Scientist: This nanobody covers a mostly helical surface, with adjoining loops, on a bacterial ArsC family transcriptional regulator.

The target sequence is: MKLYHYPKCSTCKQAIKFLRERGADAQLINIVEQTPSAQELEQMLAIYNGNIKKLFNTSGIQYRELAIKDRLPALSTQQAIELLVNNGMLIKRPFLLLGGNSQVKGAVGFKPEEWSELLV

The starting nanobody is: QVQLQESGGGLVQAGGSLRLSCAASGNISSFDYMGWYRQAPGKEREFVAGISGSRTSYADSVKGRFTISRDNAKNTVYLQMNSLKPEDTAVYYCAAAILSRGELYWGQGTQVTVSS

Co-folded model of the target and the binder:
């Protein structure tokens, strides 16, 4: 189980507390220091049925400063994934991946009810 | 080093047209994205139009009036601005991105003034 997080993000802190309270053992990765790989971003994109905007931190300062809202319609899916790989602050966090070889599960953003279902 | 230079700004009456050009010092095919942005006095810089490969996008305020295009042979991107309004008055900036980089490259800007 991998959790990409940003240490100063309050929702990330809530997610870490939620996992700890439930005995979930997650590898904590600072999303700015090490972004999800292109493969991990593709897995998350598939979980969200190809909705690439769901993977973006749309409320973030970098989302505004890099003009992502206005650029994204002109980008291919592959270009958008490359942008996320190179700019960890653009990625929606917390970013949770779990599951085995047969099925990868995960979510972006902390929602306790949704995350309770993922941990079953 | 990437250098972008805008040209084609000026004073035009409302309802008029202008064509902006942005010349790049490097090969523009190395940019995965080129765009036009504008900044009116006292406002934040805002997106106007963008091009990536054959895909184009526009701010709602300019759709149907402005057209972005690129000419790889001339190493230039253009913004055709039609049906200009006083609200279009701003400094217009060319921007470019290489996806391996976490920032946009910016030109120096060209003034567009639309008189009523």
């Amino acid at each position: 189980m991998k959790l990409y997080h940003y240490p100063k993000c309050s929702t990330c802190k809530q997610a870490i507390k939620f996992l700890r309270e439930r005995g979930a053992d997650a590898q904590l990765i600072n999303i700015v220091e090490q972004t999800p790989s292109a493969q991990e971003l593709e897995q998350m994109l598939a979980i969200y049925n190809g909705n690439i905007k769901k993977l973006f931190n749309t409320s973030g300062i970098q989302y505004r400063e890099l003009a992502i809202k206005d650029r994204l319609p002109a980008l291919s899916t592959q270009q958008a994934i490359e942008l996320l790989v190179n700019n960890g602050m653009l990625i929606k966090r917390p970013f949770l991946l779990l599951g085995g070889n047969s099925q990868v599960k995960g979510a972006v953003g902390f929602k306790p009810e949704e995350w309770s279902e993922l941990l079953v | 080093q990437v250098q972008l230079q805008e040209s084609g700004g000026g004073l035009v009456q409302a309802g008029g047209s202008l064509r902006l050009s942005c010349a790049a010092s490097g090969n523009i095919s190395s940019f995965d994205y080129m765009g036009w942005y504008r900044q009116a006095p006292g406002k934040e810089r805002e997106f106007v139009a963008g091009i990536s490969g054959s895909r184009t996008s526009y701010a709602d305020s300019v759709k149907g009036r402005f057209t972005i295009s690129r000419d790889n042979a001339k190493n230039t991107v253009y913004l055709q601005m039609n049906s200009l309004k006083p609200e279009d008055t701003a400094v217009y900036y060319c921007a470019a991105a290489i996806l391996s980089r976490g920032e946009l490259y910016w030109g120096q800007g060209t003034q567009v003034t639309v008189s009523s």

Colleague: Every structure and binding outcome here is computed, not measured. Numbering runs sequentially along each chain, without an antibody scheme, and all mutations are in the binder.

Scientist: What does E103F do in CDR3?

Colleague: The starting design has no reliable pose, so Glu103 has no contacts to describe. The candidate comes out ahead in the prediction and becomes the current lead. Phe103 only grazes target Leu66, so shedding a negative charge may matter more than adding a ring.

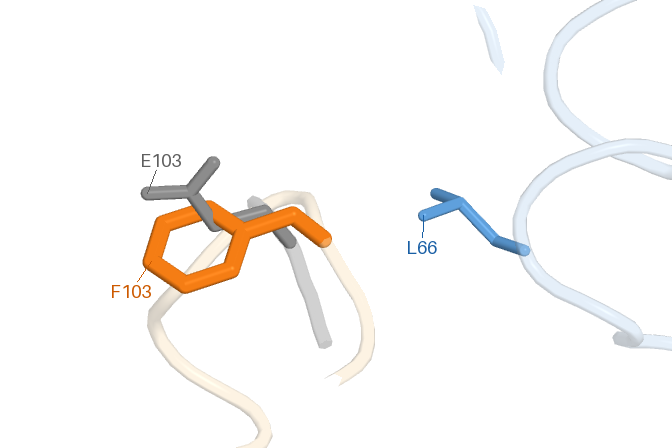
E103F beside target Leu66, with the old side chain gray, the new one orange and target residues blue. Here and below, any dashes link polar atoms that lie close in one sampled model; a bond that most other predictions lack is treated as absent in the text.

Scientist: And G102P next door, where glycine brushes target Leu66 and Asn87?

Colleague: The prediction puts it ahead, and it is kept. Pro102 rests against Asn87 and the pose shifts. Binder Asp32 gains a salt bridge with target Arg71 and packing against Leu75, while binder Tyr33 meets target Ala67. Binder Tyr37 and Phe47 leave target Asp70, and binder Ser52 loses a hydrogen bond to target Gln79. Proline may help by stiffening the loop.

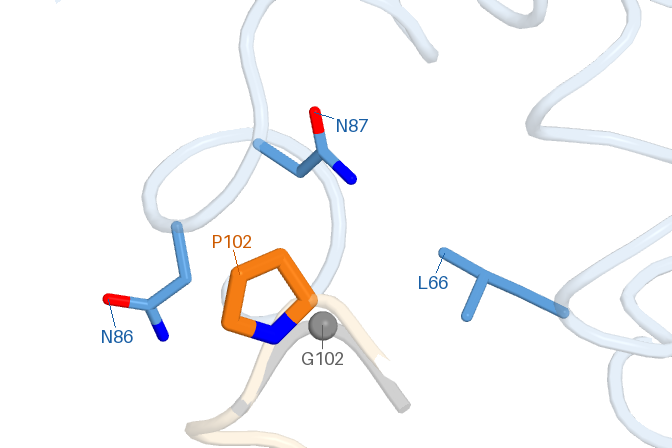
G102P with target Leu66, Asn86 and Asn87.

Scientist: In CDR2, Ser52 now lies against target Arg71. What about S52V?

Colleague: It falls far behind in the prediction, with no dependable pose. A branched side chain may crowd this spot.

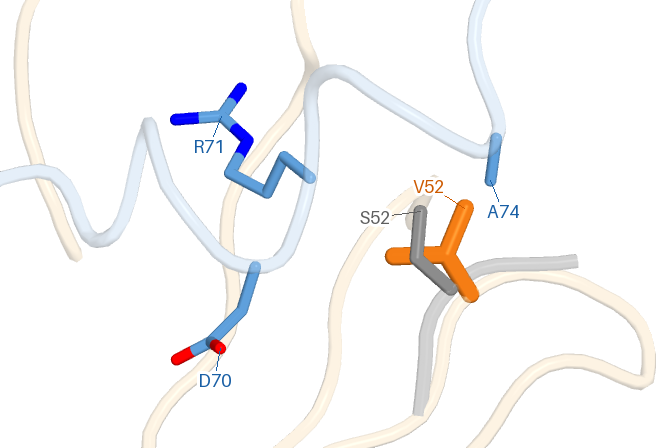
S52V overlaid on the earlier pose, with target Asp70, Arg71 and Ala74.

Scientist: Ile98 in CDR3 just reaches target Arg71. How does I98V fare?

Colleague: It comes out level, so isoleucine stays. Valine makes the same faint contact, suggesting the extra carbon contributes little.

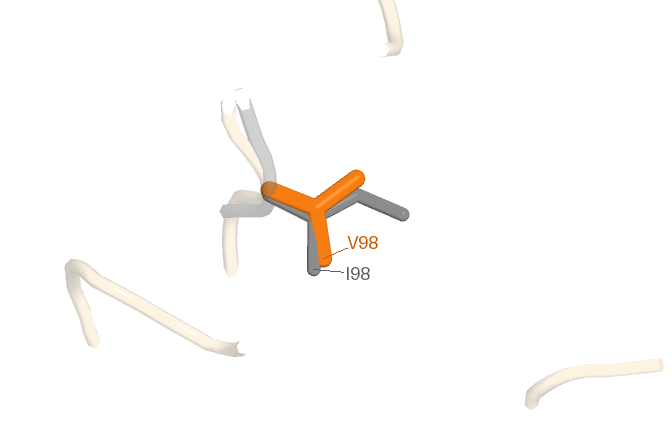
I98V, with no target residue near enough to draw.

Scientist: What if S52W replaces the serine beside target Arg71?

Colleague: That candidate comes out far behind. No reliable pose emerges, and as with valine, lack of room is a plausible cause.

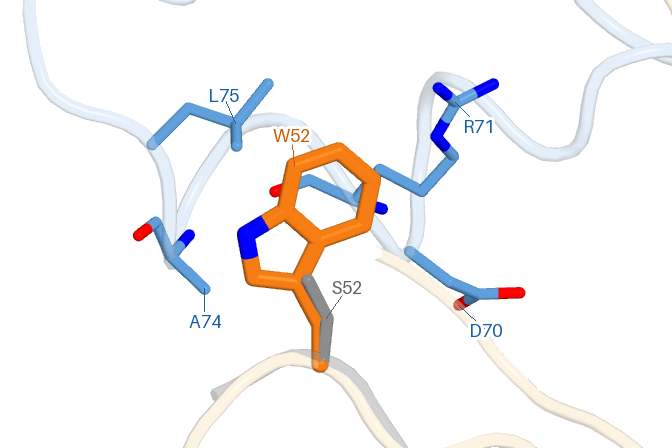
S52W overlaid on the earlier pose, with target Asp70, Arg71, Ala74 and Leu75.

Scientist: Ser100 in CDR3 skims target Glu82 and Asn86. What does S100A give?

Colleague: The prediction places it behind. Ala100 keeps only the slight touch on Glu82. The hydroxyl may suit these polar neighbours, though such light contacts hardly settle the question.

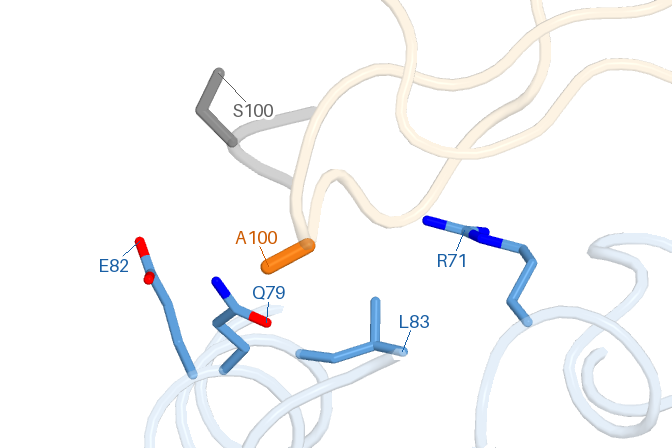
S100A, with the old binder overlaid on the new pose, near target Arg71, Gln79, Glu82 and Leu83.

Scientist: Its neighbour Leu99 nestles among target Leu75, Gln79, Glu82 and Leu83. What about L99F?

Colleague: It lands far behind the current lead. The pose becomes uncertain, perhaps because a rigid, flat ring cannot fit where leucine does.

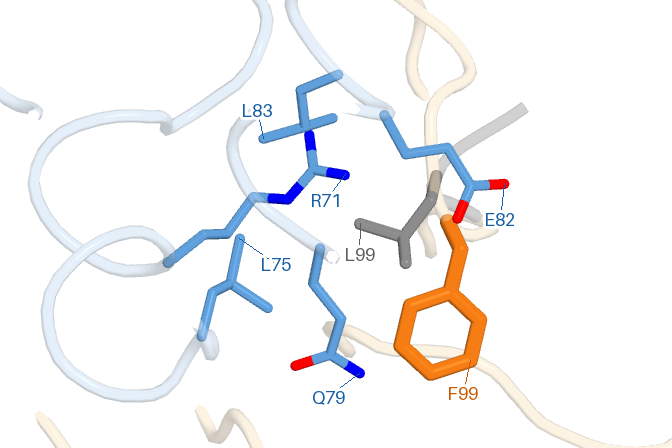
L99F overlaid on the earlier pose, with target Leu75, Gln79, Glu82 and Leu83.

Scientist: In CDR1, Tyr33 leans on target Ala67 and Arg71. How does Y33W do?

Colleague: It comes out far ahead in the prediction and becomes the current lead. Trp33 covers Arg71 and target Leu75, and the pose shifts again. Binder framework residues Tyr37 and Phe47 return to target Asp70, with Tyr37 also hydrogen bonding to it. Binder Asp32 loses its salt bridge and its Leu75 contact, and binder Arg55 leaves target Pro73. The broader ring probably offers a better surface for arginine and leucine together.

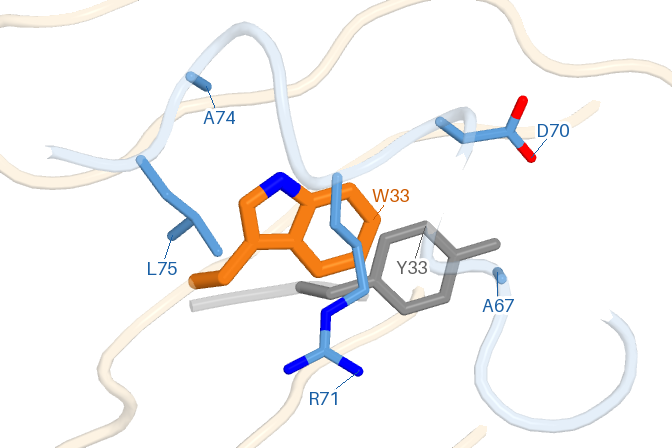
Y33W with target Ala67, Asp70, Arg71 and Leu75.

Scientist: In this pose Ser52 hydrogen bonds to target Gln79. What happens with S52G?

Colleague: The two are about even, and serine is retained. Gly52 grazes target Ala74, while binder Arg55 gains a hydrogen bond to the backbone of target Leu75. Given valine and tryptophan, smallness seems more important here than the hydroxyl.

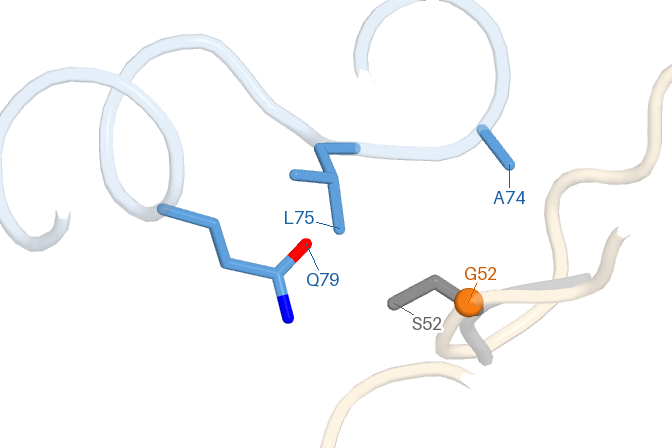
S52G with target Ala74, Leu75 and Gln79.

Scientist: And L99W, at the leucine contacting target Leu75, Gln79, Glu82 and Leu83?

Colleague: The prediction leaves it far behind. Trp99 packs against only Leu75 and Gln79. Binder Trp33 loses Leu75, although binder Ser52 picks up target Ala74. The large ring seems to fit poorly and disturb nearby packing.

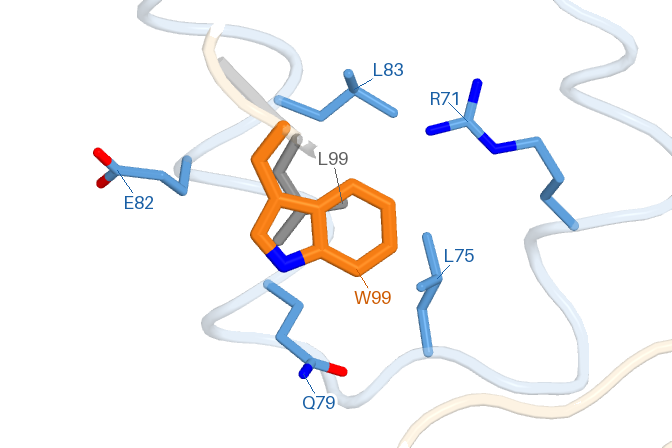
L99W with target Leu75, Gln79, Glu82 and Leu83.

Scientist: Phe103 still brushes target Leu66. What does F103Q change?

Colleague: Very little in the prediction, so phenylalanine stays. Glutamine brushes Leu66 too, which fits the idea that the earlier gain comes from removing glutamate.

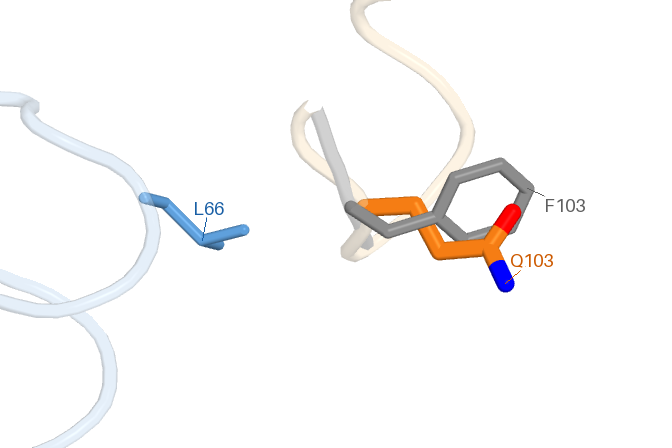
F103Q with target Leu66.

Scientist: Ile51 in CDR2 lightly touches target Ala74. How about I51F?

Colleague: This one comes out behind. Phe51 has the same marginal contact and binder Ser52 settles against Ala74, but binder Leu99 loses target Leu75. The added bulk may act indirectly, by nudging the loops.

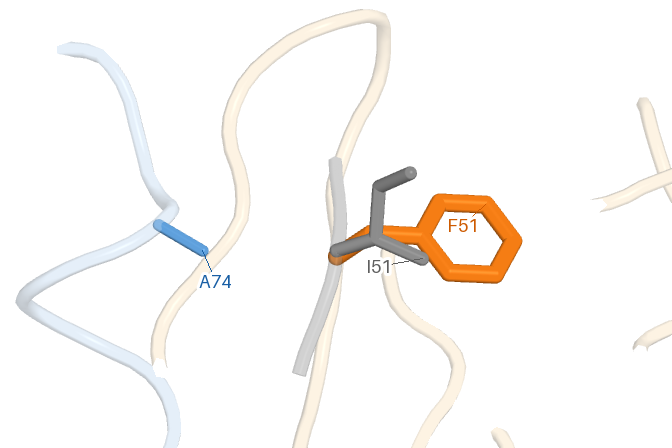
I51F with target Ala74.

Scientist: What does L99I do to leucine's seat among target Leu75, Gln79, Glu82 and Leu83?

Colleague: It draws level with the current lead, which keeps leucine. Ile99 holds all those partners except Leu75. An aliphatic side chain of the same size apparently serves about as well.

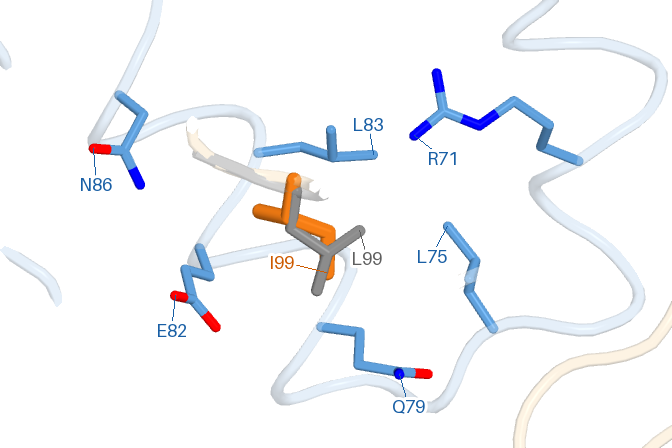
L99I with target Leu75, Gln79, Glu82 and Leu83.

Scientist: And L99G, starting from those same contacts?

Colleague: Glycine ends up far behind in the prediction. It merely skims target Arg71 and Leu83. Binder Ser52 gains target Ala74, and the backbone of binder Ser100 hydrogen bonds to target Asn87, but these seemingly cannot replace leucine's nonpolar packing.

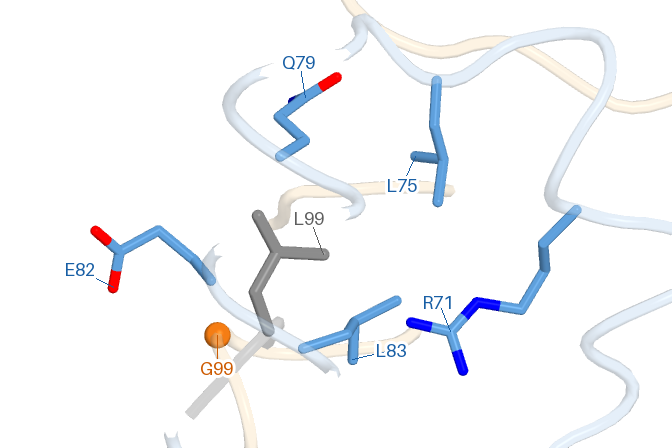
L99G with target Arg71, Leu75, Gln79, Glu82 and Leu83.

Scientist: What about F103T, at the ring that grazes target Leu66?

Colleague: The prediction is roughly a tie, and the mutation is not carried forward. Threonine keeps the light touch. Quite different neutral side chains behave alike here, so shape seems unimportant.

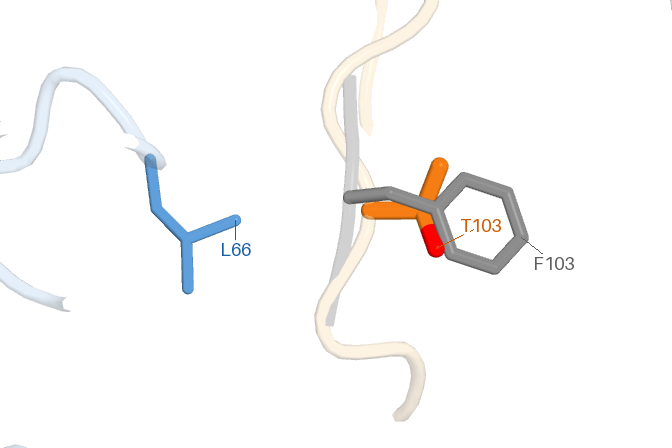
F103T with target Leu66.

Scientist: Arg55 in CDR2 lies along target Ala74 and Ser76. How does R55F fare?

Colleague: It comes out far behind. Phe55 keeps both partners, and binder Ser57 gains packing against target Pro73, so the contacts don't explain the drop.

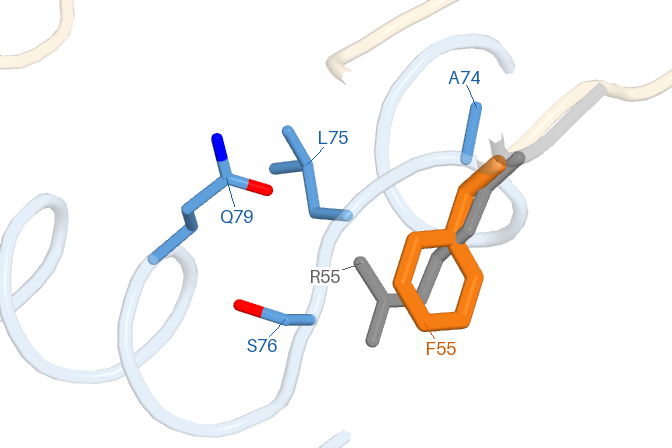
R55F with target Ala74, Leu75, Ser76 and Gln79.

Scientist: What about G53N/S57N/I98Y, spanning CDR2 and CDR3? Gly53 and Ile98 have no consistent target contact in this pose, while Ser57 brushes target Asp70, Pro73 and Ala74.

Colleague: Together they come out ahead in the prediction, and all three enter the current lead. Asn57 hydrogen bonds to the backbone of Asp70 and rests on Pro73. Asn53 finds no steady partner, and Tyr98 just reaches target Arg71. Binder Ser52 and Arg55 gain hydrogen bonds to the target backbone at Ala74 and Leu75 respectively, while binder Trp33 loses Leu75. The backbone bonds are a plausible cause, but no single mutation can take the credit.

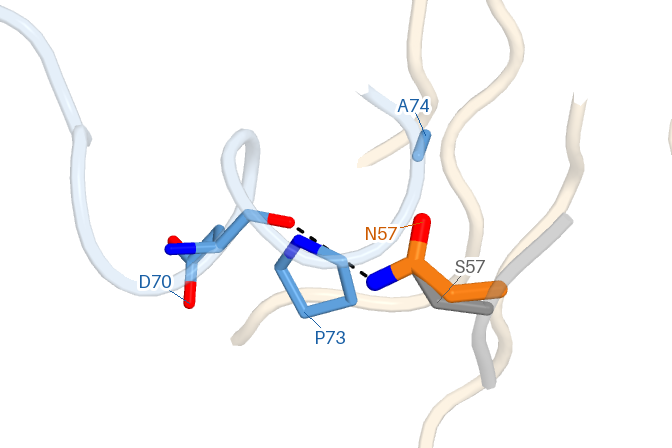
S57N with target Asp70, Pro73 and Ala74.

Scientist: Trp33 remains against target Arg71. What does W33F do?

Colleague: The prediction sets it far behind. Phe33 still meets Arg71 and adds target Ala74, so the list of partners is no explanation. Since tyrosine also trails tryptophan, the larger ring may be what counts.

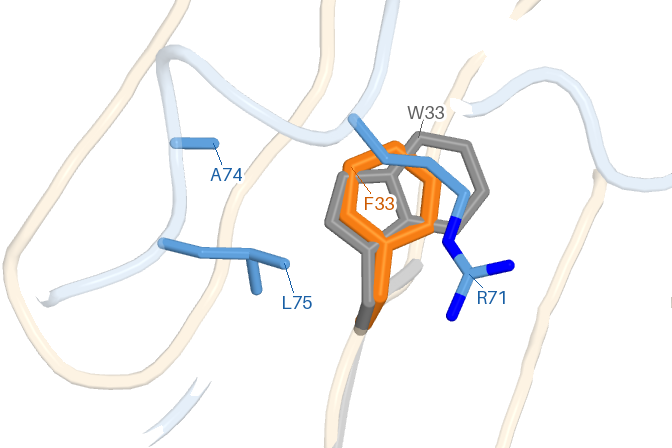
W33F with target Arg71, Ala74 and Leu75.

Scientist: And R55M? Arginine now rests on target Ala74 and hydrogen bonds to the backbone of Leu75.

Colleague: It comes out about level, so arginine stays. Met55 lies along target Ala74, Leu75 and Ser76. Taken with phenylalanine's result, this suggests that a long, flexible side chain matters more than positive charge.

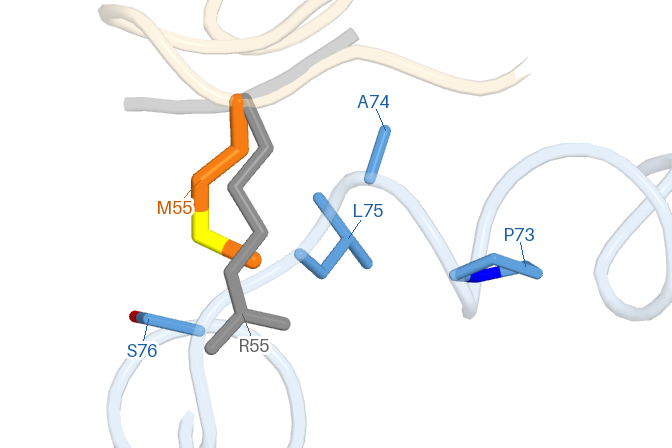
R55M with target Pro73, Ala74, Leu75 and Ser76.

Scientist: Which design is best overall?

Colleague: The one carrying Y33W/G53N/S57N/I98Y/G102P/E103F. It comes out far ahead of the start in the prediction, with a confidently modelled interface.

Its sequence is: QVQLQESGGGLVQAGGSLRLSCAASGNISSFDWMGWYRQAPGKEREFVAGISNSRTNYADSVKGRFTISRDNAKNTVYLQMNSLKPEDTAVYYCAAAYLSRPFLYWGQGTQVTVSS

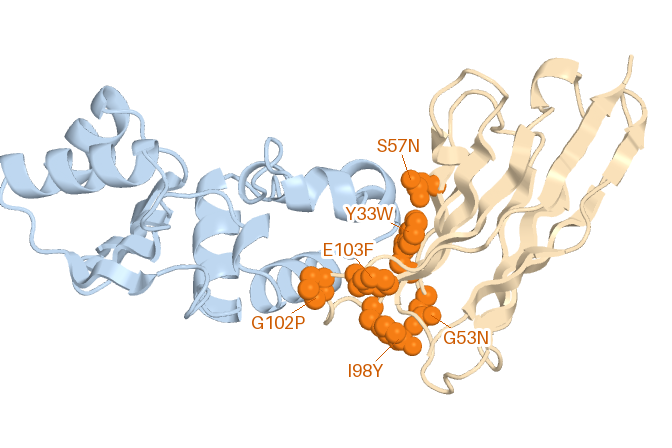
The final complex, with the target pale blue, the binder pale orange and side chains that differ from the start as orange spheres.

Scientist: So what does this target want from a binder?

Colleague: The predictions favor two anchors: tryptophan at binder position 33 against target Arg71, and leucine or isoleucine at 99 against target Gln79, Glu82 and Leu83. Around them, binder Tyr37 and Phe47 meet target Asp70, and binder Leu104 covers target Leu66.

In CDR2 they favor a small residue at 52 and a long, flexible one at 55. Hydrogen bonds to the target backbone also appear useful, though binder Asn57 is supported only as part of a combination. In CDR3 they prefer proline to glycine at 102, serine to alanine at 100, and a neutral residue at 103.

They argue against aromatic rings at 51, 52, 55 and 99, valine at 52, glycine at 99, and a smaller ring at 33.